Designing a nanobody against Legionella cytochrome c5

A lysine on a helix near the C-terminus of Legionella cytochrome c5 is the landmark of this binding site. The starting nanobody surrounds it with leucines, aspartates and an arginine. All structures and binding effects here are computed, not measured, and may be mistaken.

The target sequence, possibly one domain of the protein: MRFLSRLLLLLLSTTLWAASHHPQDFLKEVRGRSDEGRQIVNHYCANCHATKPLIELGAPKIGQASDWEPRLKAGLELLFQQADTGINAMPARGGCFECSDEQLKLAILALLPEKVIIDQKLIKKFLEKTNS

The starting nanobody: QVQLVESGGGLVRPGGSLRLSCAASGSISGIFLMGWYRQAPGKQRELVARILTDGDADYADSVKGRFTISRDNAKNAVYLQMNSLKPEDTAVYYCNAYRLSGGPSSYWGQGTQVTVSS

Co-folded model of the target and the binder:
């Protein structure tokens, strides 16, 4: 009698493995959504870059023009290179090594002030070497 | 969600012409950049042509003078007129669109085959 009850509990415990961490599943799920870049920011970047960050390192805050304008003087390509390789306390790619270069560029665009992202010719040039 | 549907691919002899079409449907507001990429077997996907809402367009060097991209903003549709086709143009051609408003994102079609062969 007690062996059958313990065997049923072991079978139920196997369902918990389906809820484990799957970083590739997150990126596949956000692919093609209208807010893909914002979802990547929320998942990988916001601990430092949110307006009220969990980690207070003085990182430039999402959408805050006064934080981003000085950093934009050297251009969007330098921002990408710094995000890709890491700079100061910011880890390479914000820790998203599974992200494509296109996804990293979408995330960077989601951090920037709206005033910057309305310049379509600038954004077209920024997306020039996107592989997918 | 945005869906991109390509059409107009097929088999054509060298020197021939094809016209590709791509229509965007769904939540299409905020799409600003549309274009075409292609991928031949065993090669990386490469830009062919892309166009902004104001008509500003880029072309790969290998297609300049032979291909023309155009856009219908009212339909959010993009077209690729391909003239003087060469066997090197054989590839799957993918439509791509970028949105900025509502969050930056990218959309891809499933592709249409273009084969240039004797």
């Amino acid at each position: 009698m007690r062996f059958l009850s313990r065997l049923l509990l072991l079978l139920l415990s196997t369902t918990l493995w389906a809820a484990s961490h799957h970083p590739q599943d997150f990126l596949k799920e956000v692919r093609g959504r209208s807010d893909e870049g914002r979802q990547i920011v929320n998942h990988y970047c916001a601990n430092c870059h949110a307006t009220k960050p969990l980690i207070e390192l003085g990182a430039p805050k999402i959408g805050q023009a006064s934080d981003w304008e000085p950093r934009l003087k050297a251009g969007l390509e330098l921002l990408f290179q710094q995000a890709d390789t890491g700079i100061n306390a910011m880890p390479a790619r914000g820790g998203c090594f599974e992200c494509s270069d296109e996804q990293l560029k979408l995330a960077i665009l989601a951090l920037l002030p709206e005033k910057v992202i309305i310049d379509q010719k600038l954004i077209k040039k920024f997306l020039e070497k996107t592989n997918s | 969600q945005v869906q991109l549907v390509e059409s107009g691919g097929g088999l054509v002899r060298p020197g021939g012409s094809l016209r590709l079409s791509c229509a965007a449907s769904g939540s299409i507001s905020g799409i600003f950049l549309m274009g075409w990429y292609r991928q031949a077997p065993g090669k990386q996907r490469e830009l062919v042509a892309r166009i902004l809402t104001d008509g500003d367009a880029d072309y790969a060097d290998s297609v300049k003078g032979r291909f023309t991209i155009s856009r219908d903003n009212a339909k959010n549709a993009v077209y690729l007129q391909m003239n003087s086709l060469k066997p090197e143009d054989t590839a799957v051609y993918y439509c791509n669109a970028y949105r900025l408003s509502g969050g930056p994102s990218s959309y891809w079609g499933q592709g249409t085959q273009v084969t240039v062969s004797s």

Residues are numbered sequentially along each chain, with no antibody numbering scheme. The landmark lysine is target K124, which the binder meets with CDR1 and CDR2. CDR3 reaches a second helical stretch, including target E102, L106 and L109, and the loop around target S34. Every substitution is in the binder, and each mutant is compared with the working design, the best one so far.

The first mutant, F32W in CDR1, is predicted to hurt binding badly. Binder F32 packs against target Q120, I123 and L127, but with tryptophan the complex has no reliable pose. Both side chains are aromatic, so the likely problem is fitting the larger indole against this helix face.

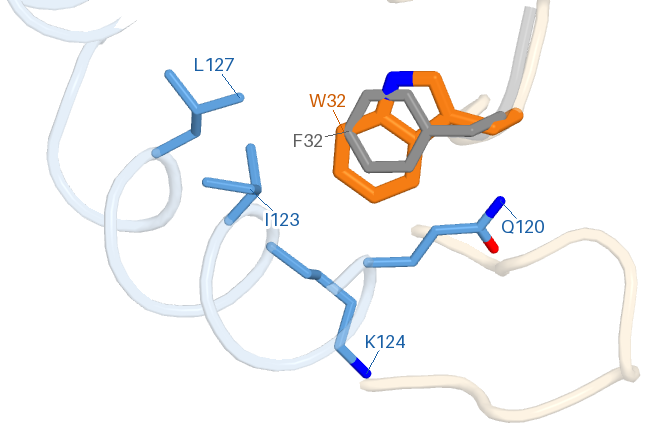
Binder F32W beside target Q120, I123, K124 and L127, with the old side chain gray, the new one orange and the target's residues blue. Each close-up shows one of several predicted models, with close polar atoms joined by dashes; a bond that most other predictions lack is treated as absent in the text.

The S106N variant, in CDR3, is expected to bind far worse. Binder S106 hydrogen-bonds to target E102, and with asparagine no convincing complex forms in the model. An amide can also donate a hydrogen bond, which suggests that serine's small size and short reach matter here.

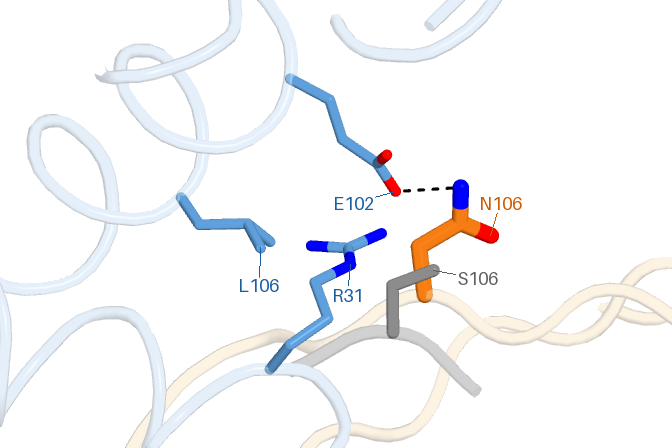
Binder S106N with target R31, E102 and L106.

For this binder, L52Y with G102T strongly hinders predicted binding. L52 in CDR2 lies against target Q120, K121 and K124, while the backbone of G102 in CDR3 hydrogen-bonds to target R38. The double mutant has no dependable pose. Tyrosine adds bulk and threonine restricts a flexible backbone, and either could be responsible.

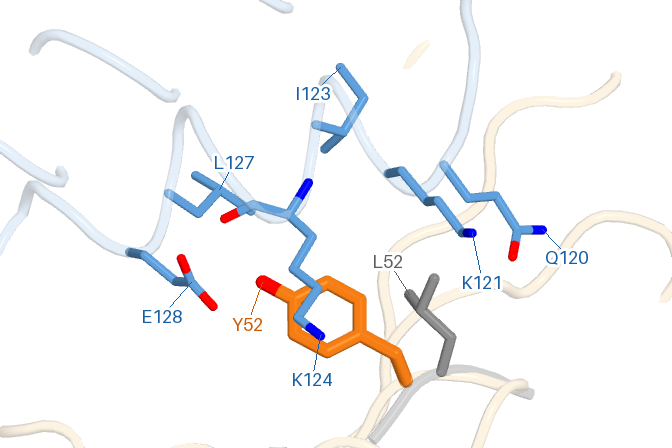
Binder L52Y with target Q120, K121, I123, K124, L127 and E128.

Combining R50Q in CDR2 with P104V in CDR3 seems to help binding in the model. Binder R50 holds a positive charge close to target K124. Glutamine removes that charge while still packing on K124 and hydrogen-bonding to its backbone. V104 keeps proline's contacts with target L106 and L109, but loses A110 and the backbone bond to G37. Elsewhere, binder L47 meets target E128 and binder L100 meets I118, while binder T53 loses its bond to Q120. Relief of repulsion is a plausible explanation, though neither substitution is tested alone. Both enter the working design.

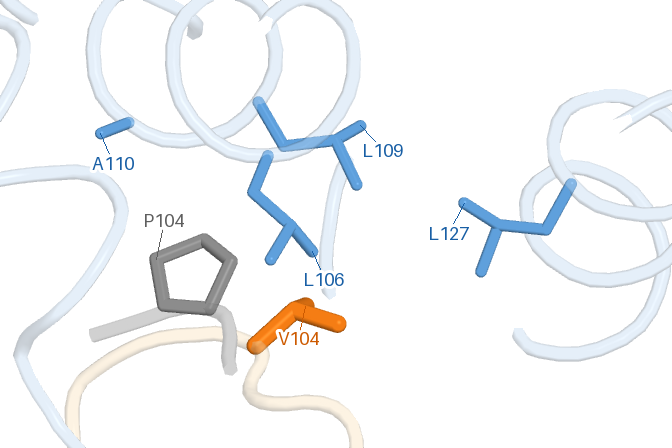
Binder P104V with target L106, L109, A110 and L127.

The L33I variant, in CDR1, is predicted to bind worse. Leucine and isoleucine both pack on target K124, so the contacts do not explain the difference. The working design keeps leucine.

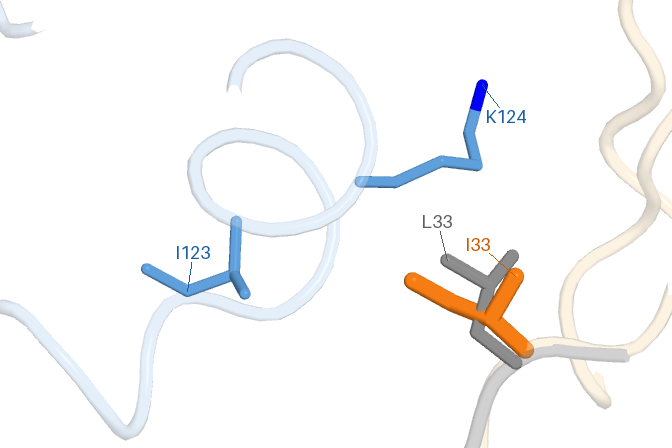
Binder L33I with target I123 and K124.

V104F hinders binding in the prediction. Phenylalanine retains valine's contacts with target L106 and L109, reaches A110, and makes a backbone hydrogen bond to R38. However, the pose shifts. Binder R45 pairs with target E102, but binder Y98 loses its hydrogen bond and packing there, and binder L100 leaves I118. The ring may be too large to sit on this hydrophobic patch without displacing the rest of the loop.

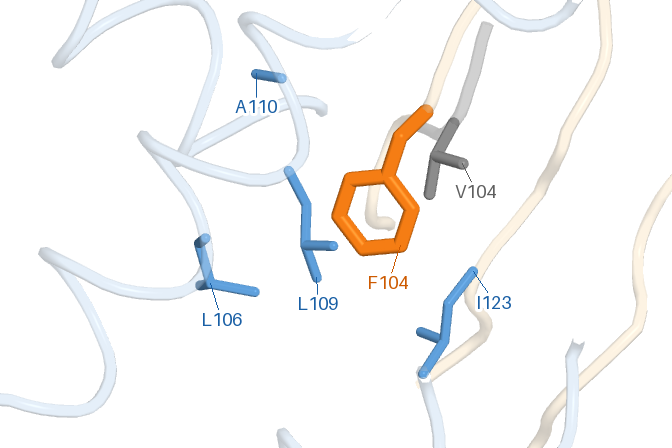
Binder V104F with target L106, L109, A110 and I123, the old binder laid onto the new pose.

S106E appears to do great harm to modelled binding. The serine hydroxyl that bonds to target E102 gives way to a longer, negatively charged side chain, and no trustworthy pose emerges. Repulsion between the glutamates may contribute, but neutral asparagine also fares badly, so charge is unlikely to be the whole explanation.

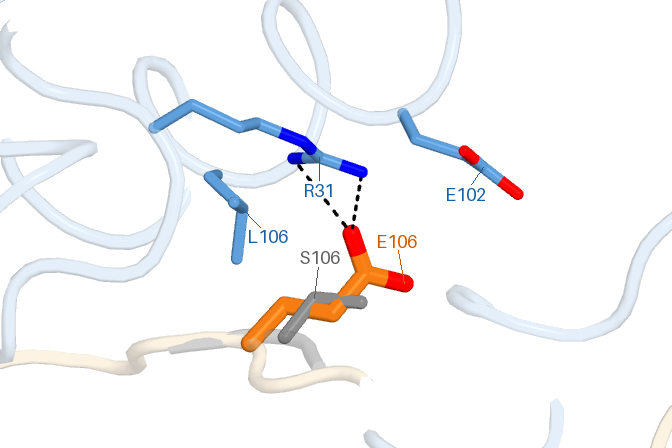
Binder S106E with target R31, E102 and L106.

The variant carrying L33I and D56H is expected to bind far worse. In the working design, L33 packs on target K124 and D56, in CDR2, forms a salt bridge with it. The mutant cannot be placed on the target with confidence. Histidine removes a negative charge beside the lysine and changes the side chain's shape. Since L33I alone costs less, D56H probably adds to the damage, by itself or through the combination.

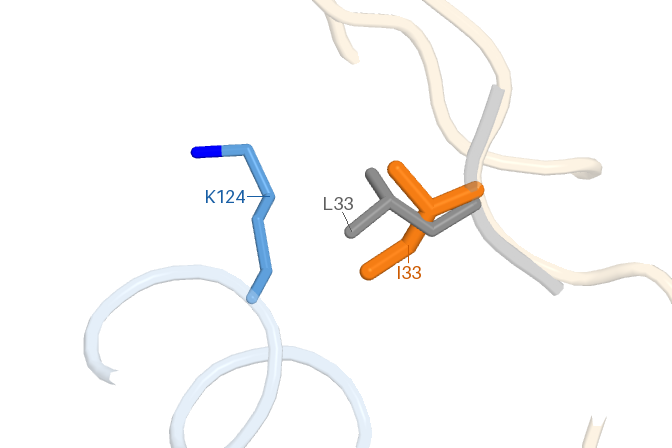
Binder L33I with target K124.

For this binder, Y98L in CDR3 weakens predicted binding. Tyrosine packs on target E102 and L127 and hydrogen-bonds to E102, whereas leucine only grazes L127. The pose moves, binder D56 switches from target K124 to K121, and binder L47 and L100 lose their contacts with E128 and I118. Tyrosine probably suits this spot because its ring and hydroxyl together link two helical parts of the target.

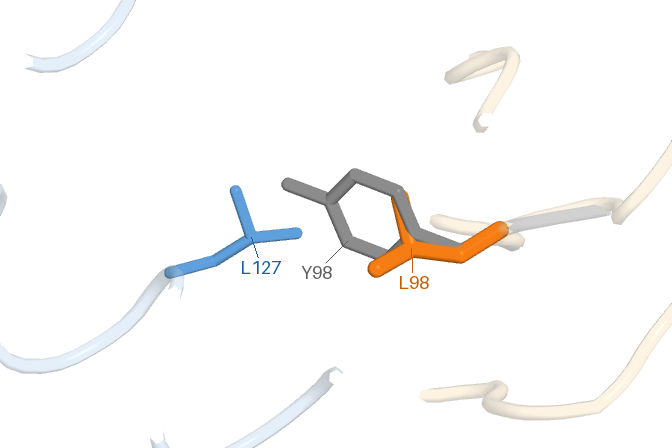
Binder Y98L with target L127, the old binder laid onto the new pose.

G103Y, also in CDR3, seems to help binding according to the model. Glycine makes only a glancing contact with target S34. Tyrosine packs against D35, R38 and A110 and hydrogen-bonds to R38, although binder L47 loses touch with E128. The gain likely comes from covering unused surface with a side chain that offers both a broad ring and a polar group. Y103 joins the working design.

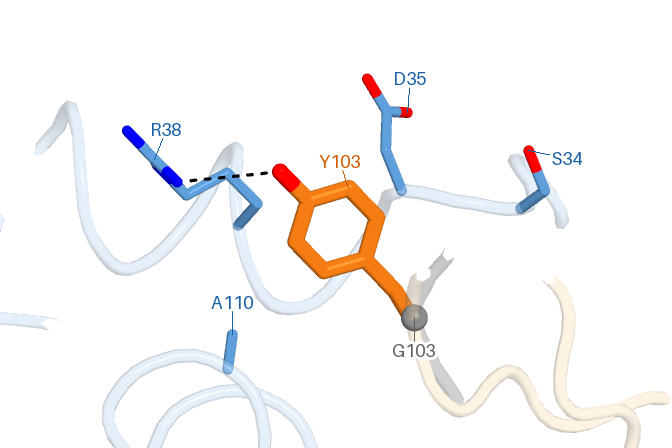
Binder G103Y with target S34, D35, R38 and A110.

The Q50G variant is predicted to bind better. In the current working design, glutamine packs on target K124 and hydrogen-bonds to E128, while glycine hardly reaches either. Binder L47 regains E128 and binder L52 packs on Q120, but the D56 salt bridge to K124 and the Y103 contact with A110 disappear. Removing the side chain may let its neighbors settle against the helix, though the contacts alone do not establish why the trade pays. G50 is carried forward.

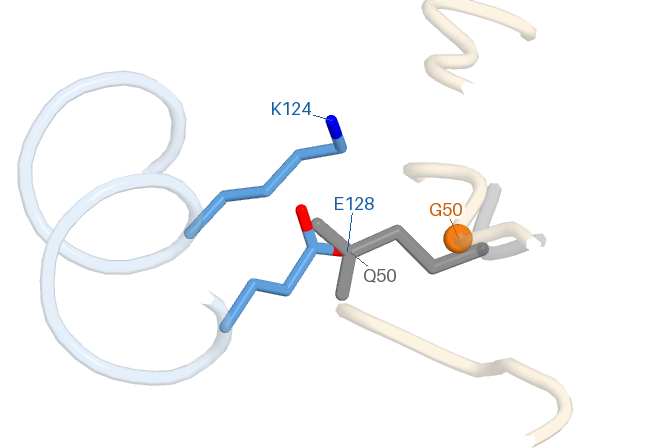
Binder Q50G with target K124 and E128.

N96S, at the base of CDR3, is binding-neutral in the prediction. Asparagine only brushes target E102, and serine has no consistent contact with the target. There appears to be little to lose here, and the working design keeps N96.

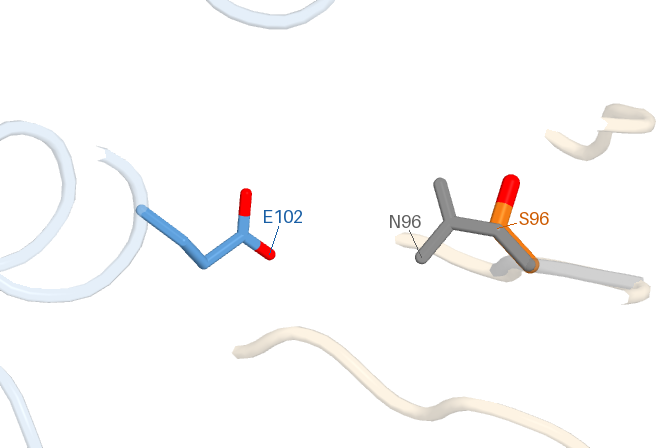
Binder N96S with target E102.

A57Q in CDR2 seems not to matter for modelled binding. Alanine and glutamine both lie at the very edge of contact with target K124. The salt bridge from binder D56 to K124 returns without a clear benefit, suggesting that it is dispensable in this design. A57 stays.

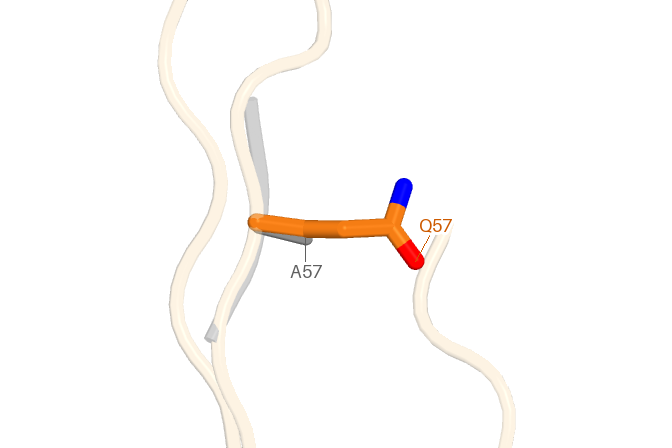
Binder A57Q, with no target residue near enough to be drawn.

The L52I variant is expected to bind about equally well. Isoleucine covers the same target residues as leucine, Q120, K121 and K124. Binder T53 gains hydrogen bonding to Q120 and binder L33 reaches L127, while binder W108 stops packing on E102. Either aliphatic shape seems able to lie along the nonpolar stems of these polar residues. L52 is retained.

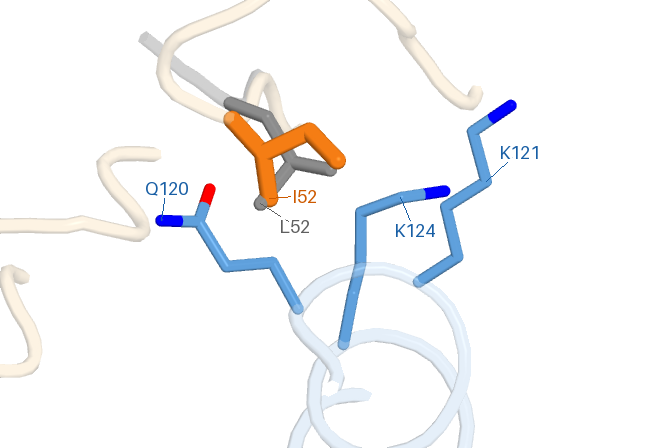
Binder L52I with target Q120, K121 and K124.

For this binder, G50R with S106R greatly hinders predicted binding. Where G50 scarcely meets the target, arginine packs on K124 and E128 and bonds to the backbone of K124 and L127, but again brings positive charge close to K124. R106 replaces serine's hydrogen bond with salt bridges to target E36 and E102. The pose shifts, and binder L47, Y98 and L100 lose their packing on E128, E102 and I118, respectively. The two effects cannot be separated, but both positions have fared better with small side chains. New salt bridges need not make a better design.

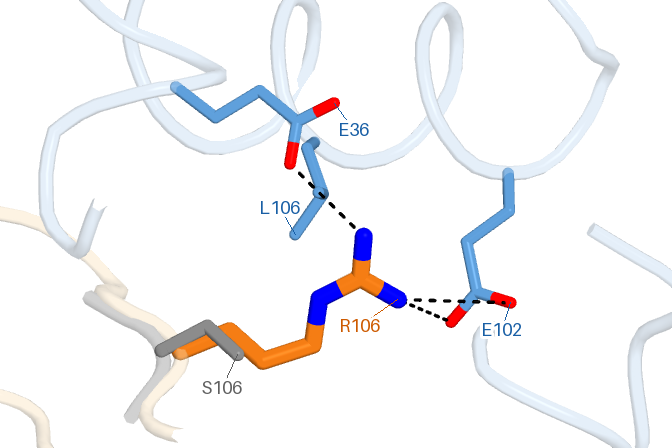
Binder S106R with target E36, E102 and L106, the old binder laid onto the new pose.

L33I, now made in the design containing G50 and Y103, seems to leave predicted binding about the same. Isoleucine again packs on target K124 as leucine does. Binder Y103 regains A110, and binder S106 loses its packing on E102. The earlier penalty may depend on the surrounding residues, though the contacts do not show how. L33 remains.

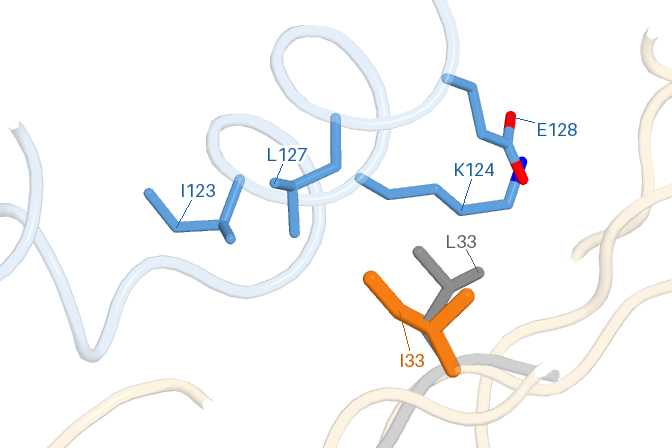
Binder L33I with target I123, K124, L127 and E128.

The variant with L52F and D58S, both in CDR2, is expected to bind far worse. Phenylalanine touches target Q120, K121 and K124, just as leucine does. Serine hydrogen-bonds to K124 and E128 and removes the aspartate's negative charge from beside E128, but it gives up the salt bridge to K124. The lost charge pairing, the bulkier ring or both could account for the drop.

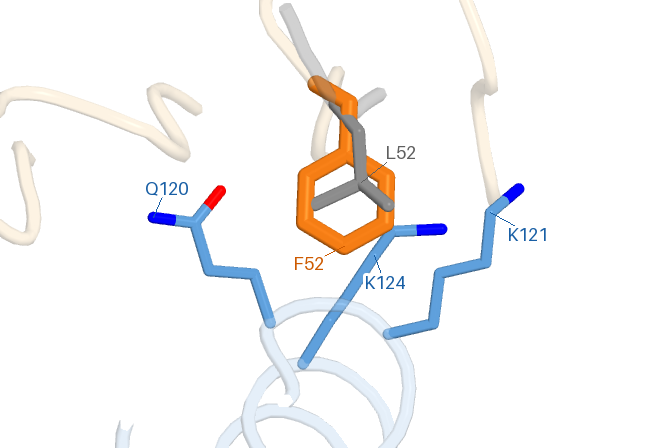
Binder L52F with target Q120, K121 and K124.

The best design overall carries R50G, G103Y and P104V relative to the start. Its predicted binding is far better, and its interface is modelled with confidence.

The final sequence: QVQLVESGGGLVRPGGSLRLSCAASGSISGIFLMGWYRQAPGKQRELVAGILTDGDADYADSVKGRFTISRDNAKNAVYLQMNSLKPEDTAVYYCNAYRLSGYVSSYWGQGTQVTVSS

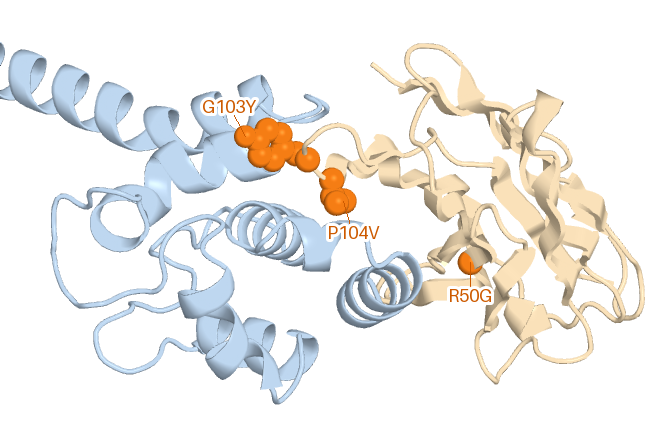
The final complex, with the target pale blue, the binder pale orange and the side chains that differ from the start as orange spheres.

Along the target helix bearing K124, the predictions favor phenylalanine over tryptophan at binder position 32, leucine at 33 (isoleucine is tolerated in the final design), and leucine or isoleucine at 52. Position 50 does best with no side chain, and D58 supplies the remaining salt bridge to K124. Aromatics at 52, serine at 58, histidine at 56 and a return to arginine at 50 all warrant caution, though each fares badly only as part of a pair.

In CDR3, the predictions favor tyrosine at 98 to span target E102 and L127, tyrosine at 103 against D35 and R38, a compact hydrophobic residue such as valine at 104 on L106 and L109, and serine at 106 to bond with E102. They argue against leucine at 98, phenylalanine at 104 and longer side chains at 106, even one whose charge complements the target.